# A nanobody against a YdeI/OmpD-associated family protein

The surface this nanobody covers mixes helix and loop: a glutamine, a phenylalanine and two prolines lie near a loop carrying glutamate, histidine and methionine. It belongs to a YdeI/OmpD-associated family protein from Actinomycetota. Every structure and binding outcome here is computed, not measured.

Target sequence: MGSRNFKIDAELEAALKQARVWSKFRQFPPLYQRVRAYNVSFYKKKNPETYRKSLERLMQETQKEHMYGEWNGYVRLLDY

Starting nanobody: EVQLVESGGGLVQAGGSLRLSCVASGITLSNSFNAWYRQPPGNERDWVATIKNGRTQYADSVKGRFTVSRDNAKNTLYLQMNSLEPEDTATYYCWDNKGNIWGQGTLVTVSS

Here is the predicted structure of the unmutated complex.
Amino acid sequence: MGSRNFKIDAELEAALKQARVWSKFRQFPPLYQRVRAYNVSFYKKKNPETYRKSLERLMQETQKEHMYGEWNGYVRLLDY
Amino acid sequence: EVQLVESGGGLVQAGGSLRLSCVASGITLSNSFNAWYRQPPGNERDWVATIKNGRTQYADSVKGRFTVSRDNAKNTLYLQMNSLEPEDTATYYCWDNKGNIWGQGTLVTVSS
């Protein structure tokens, strides 16, 4: 199980707060939060269009309180 | 004191069904994000299902076979498991996000 102590990128946190979905995002299982935060932030500097689309998807699904994408199989990779 | 207590596990033949219960005390489940997880012998604990405000989501491996539900009057989370397979053998745990707590687990063994 992922740790609730992992640190979410500050820019991502600010974006989720601005969209008023931060508190909803923090209610999801910790591993889901870790995987999504990592995946969305990965493209921040490398591919701004992919970052923008990924962030928009995360905001929309978080507003619905809906988890998406593959995340459940990553516990071993993230705990290393 | 806050506790989650799972029950309903046992030995069942493949194709069978079980209903797991998780009774909460010291916290109210009605507004929480709740989940079921399972830990197969010798493996990591894997997410199975979540429920919040009537919305449910499932791991692909259990979709169509398992149903999570919550009875707010009894402060109890349920997992109905149908069409059980040997790969479902695991200790099943419930989780509550507000308390960030787990139950002790209940063992489900599915025999071929």

Numbering runs sequentially along each chain, not by an antibody scheme. All replacements are in the binder, and each mutant is compared with the parent sequence, the best design up to that point.

## Mutant 1

Do F to V at position 33 and K to Y at position 52 weaken or strengthen the predicted grip? They weaken it. In the parent, CDR1's F33 rests against target Q27 and F28, while CDR2's K52 hydrogen-bonds to Q27 and forms a salt bridge with target E65. The mutant has no reliable pose, and neither replacement can be blamed separately.

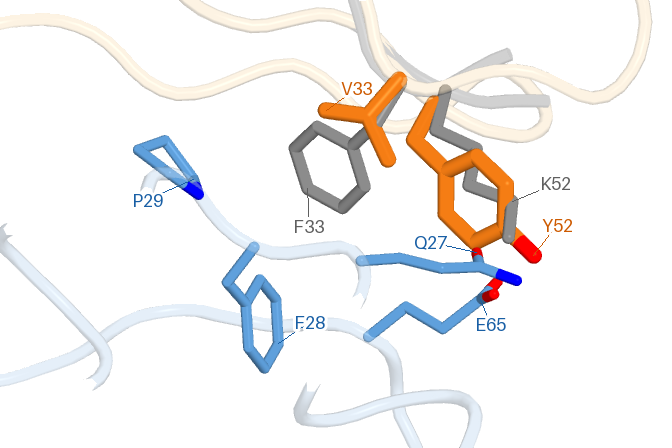
F to V at 33 and K to Y at 52, overlaid on the parent's pose, with old side chains gray, new ones orange and target Q27, F28, P29 and E65 blue. Here and below, any dashes link polar atoms that lie close in one sampled model; a bond that most other predictions lack is treated as absent in the text.

## Mutant 2

Is R to K at position 55 with W to G at position 95 a predicted improvement? No, a step backward. CDR2's R55 only grazes target K64, whereas CDR3's W95 lies against target P29 and P30. Losing that ring may explain the uncertain docking, though the pair is not separated.

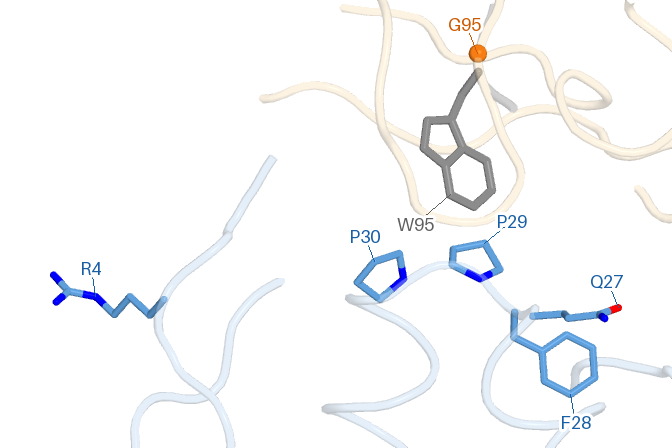
W to G at 95, with target R4 and Q27 through P30.

## Mutant 3

Should F to E at position 33 count as a downgrade? Yes, a predicted downgrade, with no dependable pose. A charged carboxylate is probably a poor substitute for a ring packed against target Q27 and F28.

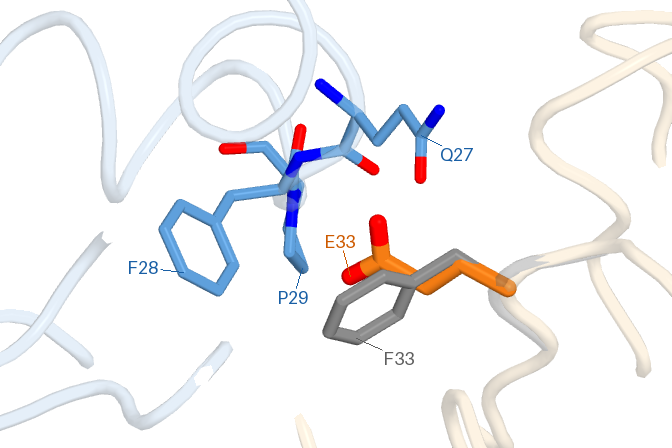
F to E at 33, overlaid on the parent's pose, with target Q27, F28 and P29.

## Mutant 4

In which direction does F to V at position 33 push predicted binding? Downward, even without a change at 52. The binder's placement is unresolved. Valine is hydrophobic, but may be too short to cover target Q27 and F28.

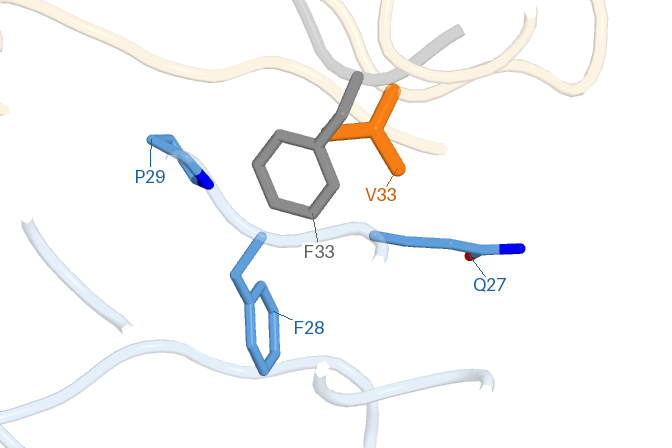
F to V at 33, with target Q27, F28 and P29.

## Mutant 5

Does F to W at position 33 damage the modelled interface? Yes, binding likely suffers, and no firm pose emerges. Tryptophan keeps an aromatic face for target Q27 and F28 but adds bulk, suggesting that size and shape matter too.

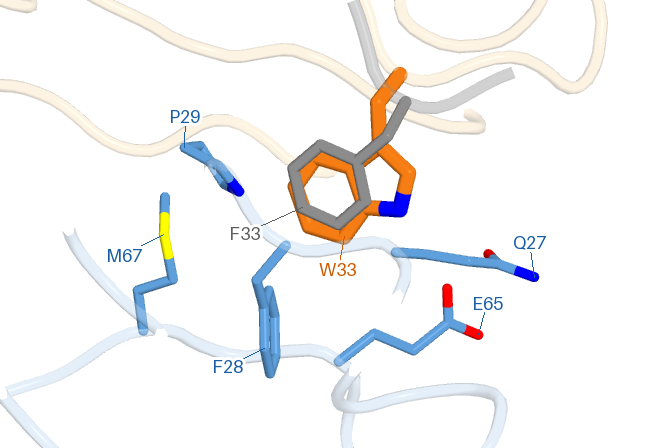
F to W at 33, with target Q27, F28, P29, E65 and M67.

## Mutant 6

Is complex formation favored or disfavored by K to Y at position 52? Disfavored, in the prediction. Tyrosine cannot keep lysine's salt bridge to target E65, and its rigid ring may fit poorly beside target Q27. Without a trustworthy pose, the cause stays open.

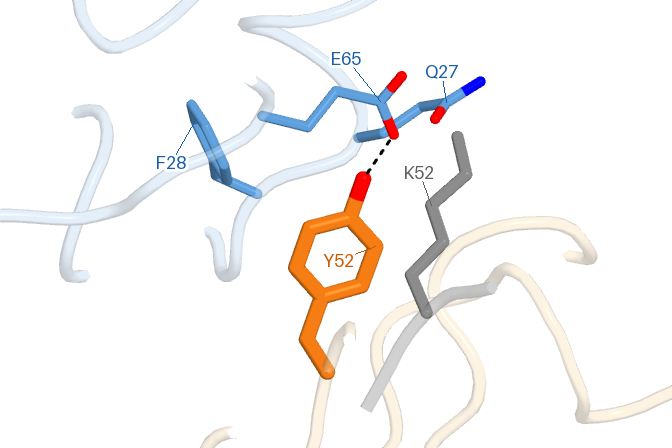
K to Y at 52, with target Q27, F28 and E65.

## Mutant 7

Do R to Y at position 55 and Q to S at position 57 loosen or tighten the predicted hold? They loosen it, leaving the docking uncertain. R55 contributes little contact, but CDR2's Q57 packs against target H66 and M67, hydrogen-bonding to H66 and the M67 backbone. Serine may fall short of them, although the tyrosine could also be responsible.

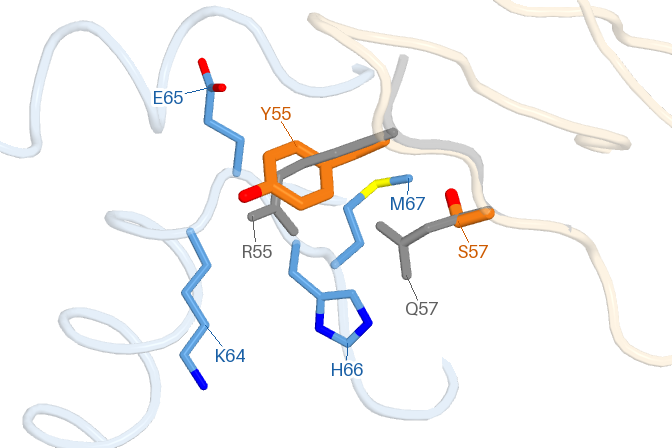
R to Y at 55 and Q to S at 57, overlaid on the parent's pose, with target K64 through M67.

## Mutant 8

Is N to Y at position 53 predicted to improve on the parent sequence? No, it is a step back, with no settled pose. CDR2's N53 merely brushes target E65, so its contacts do not explain the loss.

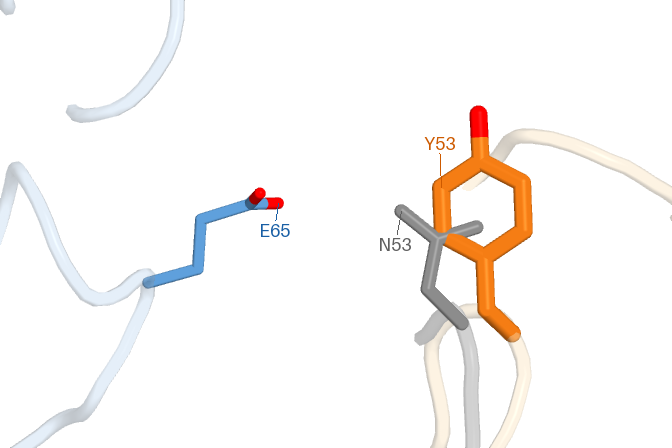
N to Y at 53, with target E65.

## Mutant 9

Is Q to V at position 57 a downgrade? Yes, as modelled, and the complex is poorly defined. Valine has no side-chain hydrogen-bonding group for target H66 or the M67 backbone. Like serine, it probably also lacks glutamine's reach.

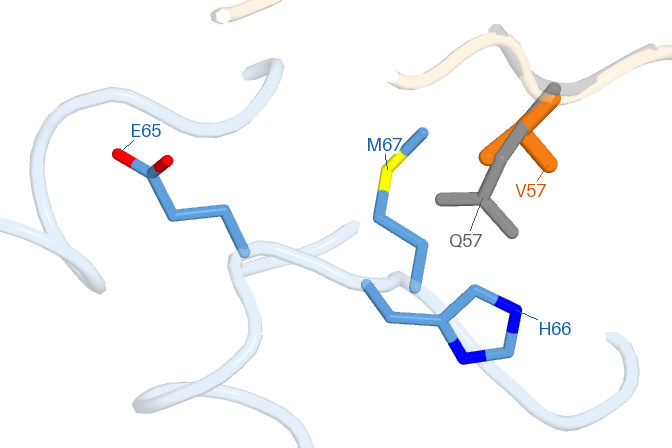
Q to V at 57, overlaid on the parent's pose, with target E65, H66 and M67.

## Mutant 10

Which way does T to P at position 50 move predicted binding? Down. T50, at the start of CDR2, touches target M67; the mutant finds no convincing placement. Proline removes a backbone NH and may distort the strand.

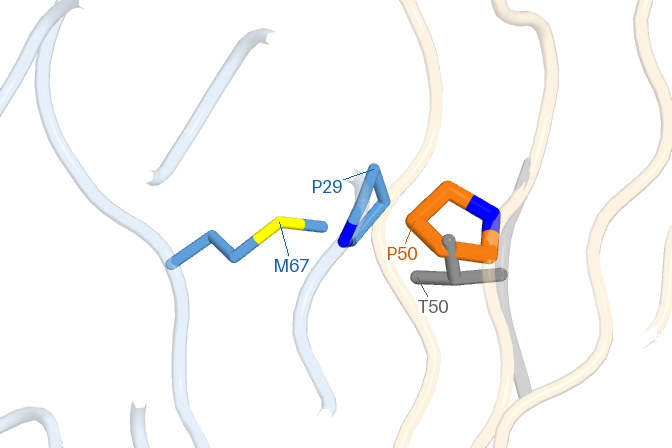
T to P at 50, overlaid on the parent's pose, with target P29 and M67.

## Mutant 11

Does K to R at position 52 harm the modelled interface? Yes, binding likely suffers. Arginine could still pair with target E65, yet no reliable pose results. Positive charge is evidently not enough, and bulk near target Q27 and E65 may be the problem.

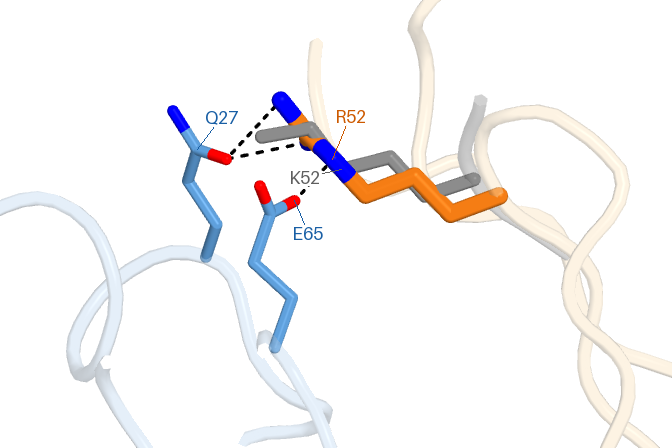
K to R at 52, with target Q27 and E65.

## Mutant 12

Does N to S at position 97 favor or disfavor the predicted complex? It favors it. In CDR3, serine keeps asparagine's hydrogen bond to the target Q27 backbone and also packs against that residue, while binder T50 gains contact with target P29. The shorter side chain may allow a closer approach. This mutant becomes the parent sequence.

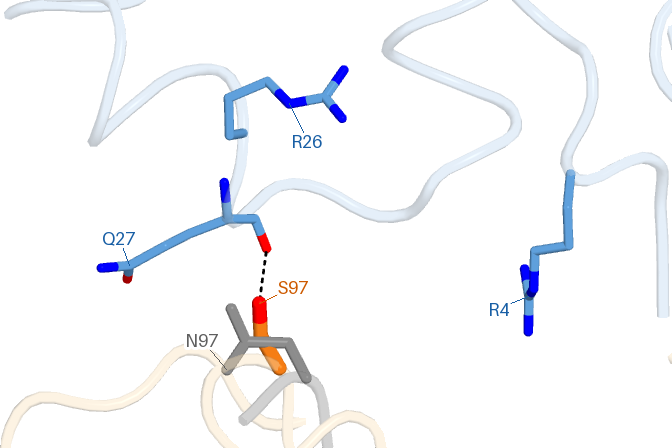
N to S at 97, with target R4, R26 and Q27.

## Mutant 13

Does W to S at position 95 weaken or strengthen the predicted grip? It weakens it, and the pose becomes doubtful. Tryptophan lies against target P29 and P30, and serine, like glycine, may leave too much of that space empty.

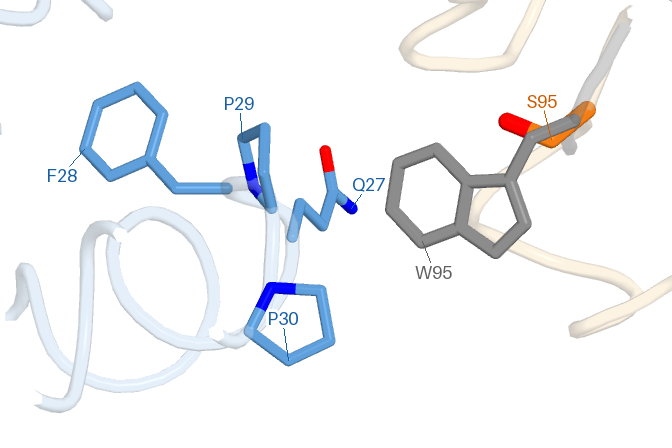
W to S at 95, with target Q27 through P30.

## Mutant 14

Is K to S at position 52 a predicted improvement? Yes, a large one. Serine gives up the salt bridge to target E65 and the bond to target Q27, but hydrogen-bonds to E65 and packs against it. Binder F33 gains contact with target K24 and a backbone hydrogen bond to Q27. Binder R55 reaches E65, while binder T50 loses target P29.

With tyrosine and arginine both worse, the likely lesson is that a small polar residue lets the neighboring loops settle onto the target. The parent sequence now carries S52 and S97.

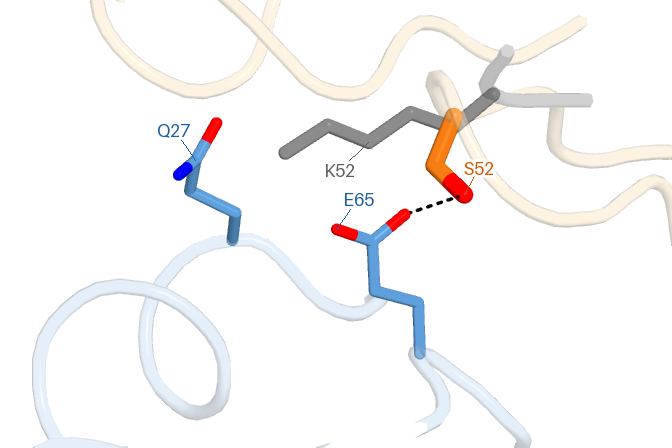
K to S at 52, with target Q27 and E65.

## Mutant 15

Should T to R at position 50 be considered a downgrade? Yes, a severe one in the prediction, with no credible docking. Threonine sits against target M67, a nonpolar neighbor that probably suits a long, charged side chain poorly.

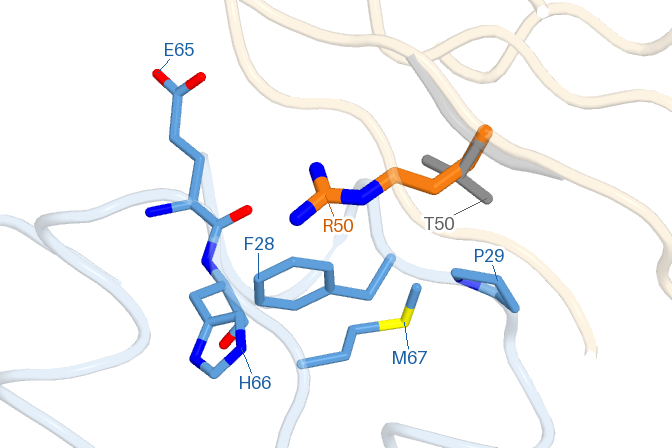
T to R at 50, overlaid on the parent's pose, with target F28, P29 and E65 through M67.

## Mutant 16

In which direction does F to S at position 33 push predicted binding? Sharply downward, leaving the binder without a clear placement. F33 now packs against target K24, Q27, F28 and E65, bridging both sides of the site. Serine presumably cannot span that area.

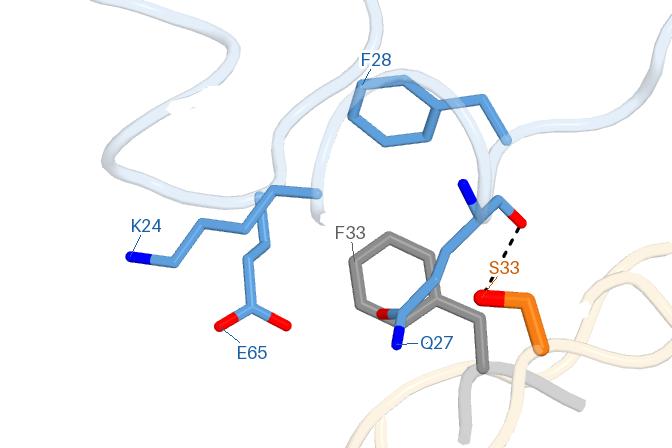
F to S at 33, with target K24, Q27, F28 and E65.

## Mutant 17

Do S to A at position 52 and S to V at position 97 damage the modelled interface? Yes, binding likely suffers greatly, and no dependable pose remains. The serines hydrogen-bond to target E65 and Q27, respectively. Removing both hydroxyls plausibly explains the drop, but their separate shares are unknown.

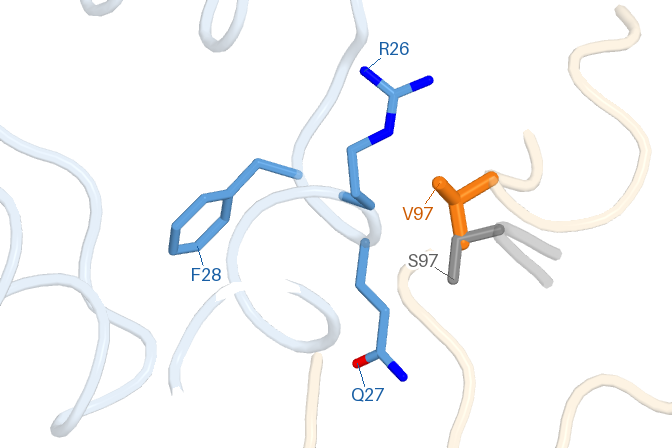
S to V at 97, with target R26, Q27 and F28.

## Mutant 18

Is the predicted complex favored or disfavored by T to L at position 50 with W to Q at position 95? Favored. Leucine keeps threonine's contact with target M67 and adds target F28. Glutamine makes no steady contact, whereas tryptophan touches target P30 in the parent. Binder Q57 gains a hydrogen bond to the target E65 backbone, and binder R55 stops packing on E65.

Better hydrophobic filling at 50 may offset the lost ring, but neither replacement is tested alone. Both are kept.

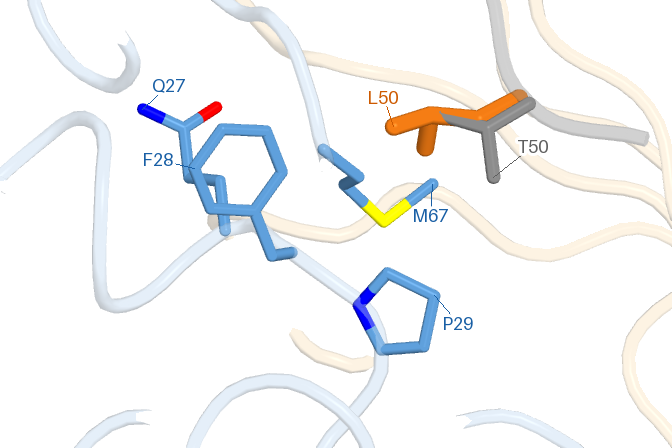
T to L at 50, with target Q27, F28, P29 and M67.

## What the target wants

Mutant 18 is the best design overall, carrying L50, S52, Q95 and S97. It is predicted to bind far better than the start, with a confidently modelled interface.

Final sequence: EVQLVESGGGLVQAGGSLRLSCVASGITLSNSFNAWYRQPPGNERDWVALISNGRTQYADSVKGRFTVSRDNAKNTLYLQMNSLEPEDTATYYCQDSKGNIWGQGTLVTVSS

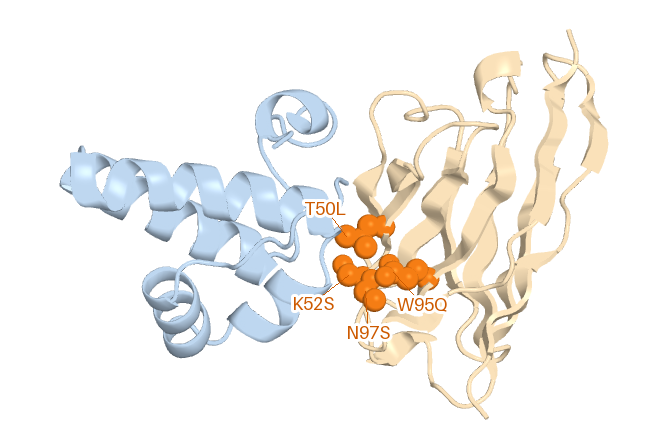
The final complex, with the target pale blue, the binder pale orange and side chains that differ from the start as orange spheres.

The predictions favor a nonpolar center. Binder F33 covers target K24, Q27, F28 and E65, and binder L50 meets target F28 and M67. Framework W47, never varied, lies against target P29, M67 and W71.

Around that center, they favor uncharged hydrogen-bonding side chains: a small serine at 52 for target E65, another at 97 for the Q27 backbone, and glutamine at 57 to reach the backbone of E65 and M67. Binder S32, N53 and R55 add hydrogen bonds along the same two target segments.

The predictions argue against valine, glutamate, tryptophan or serine at 33, proline or arginine at 50, bulky residues at 52, tyrosine at 53, valine at 57, and removing the hydroxyls at 52 and 97 together. Position 95 is less settled: serine there is unfavorable, yet the tryptophan can give way to glutamine when leucine occupies position 50.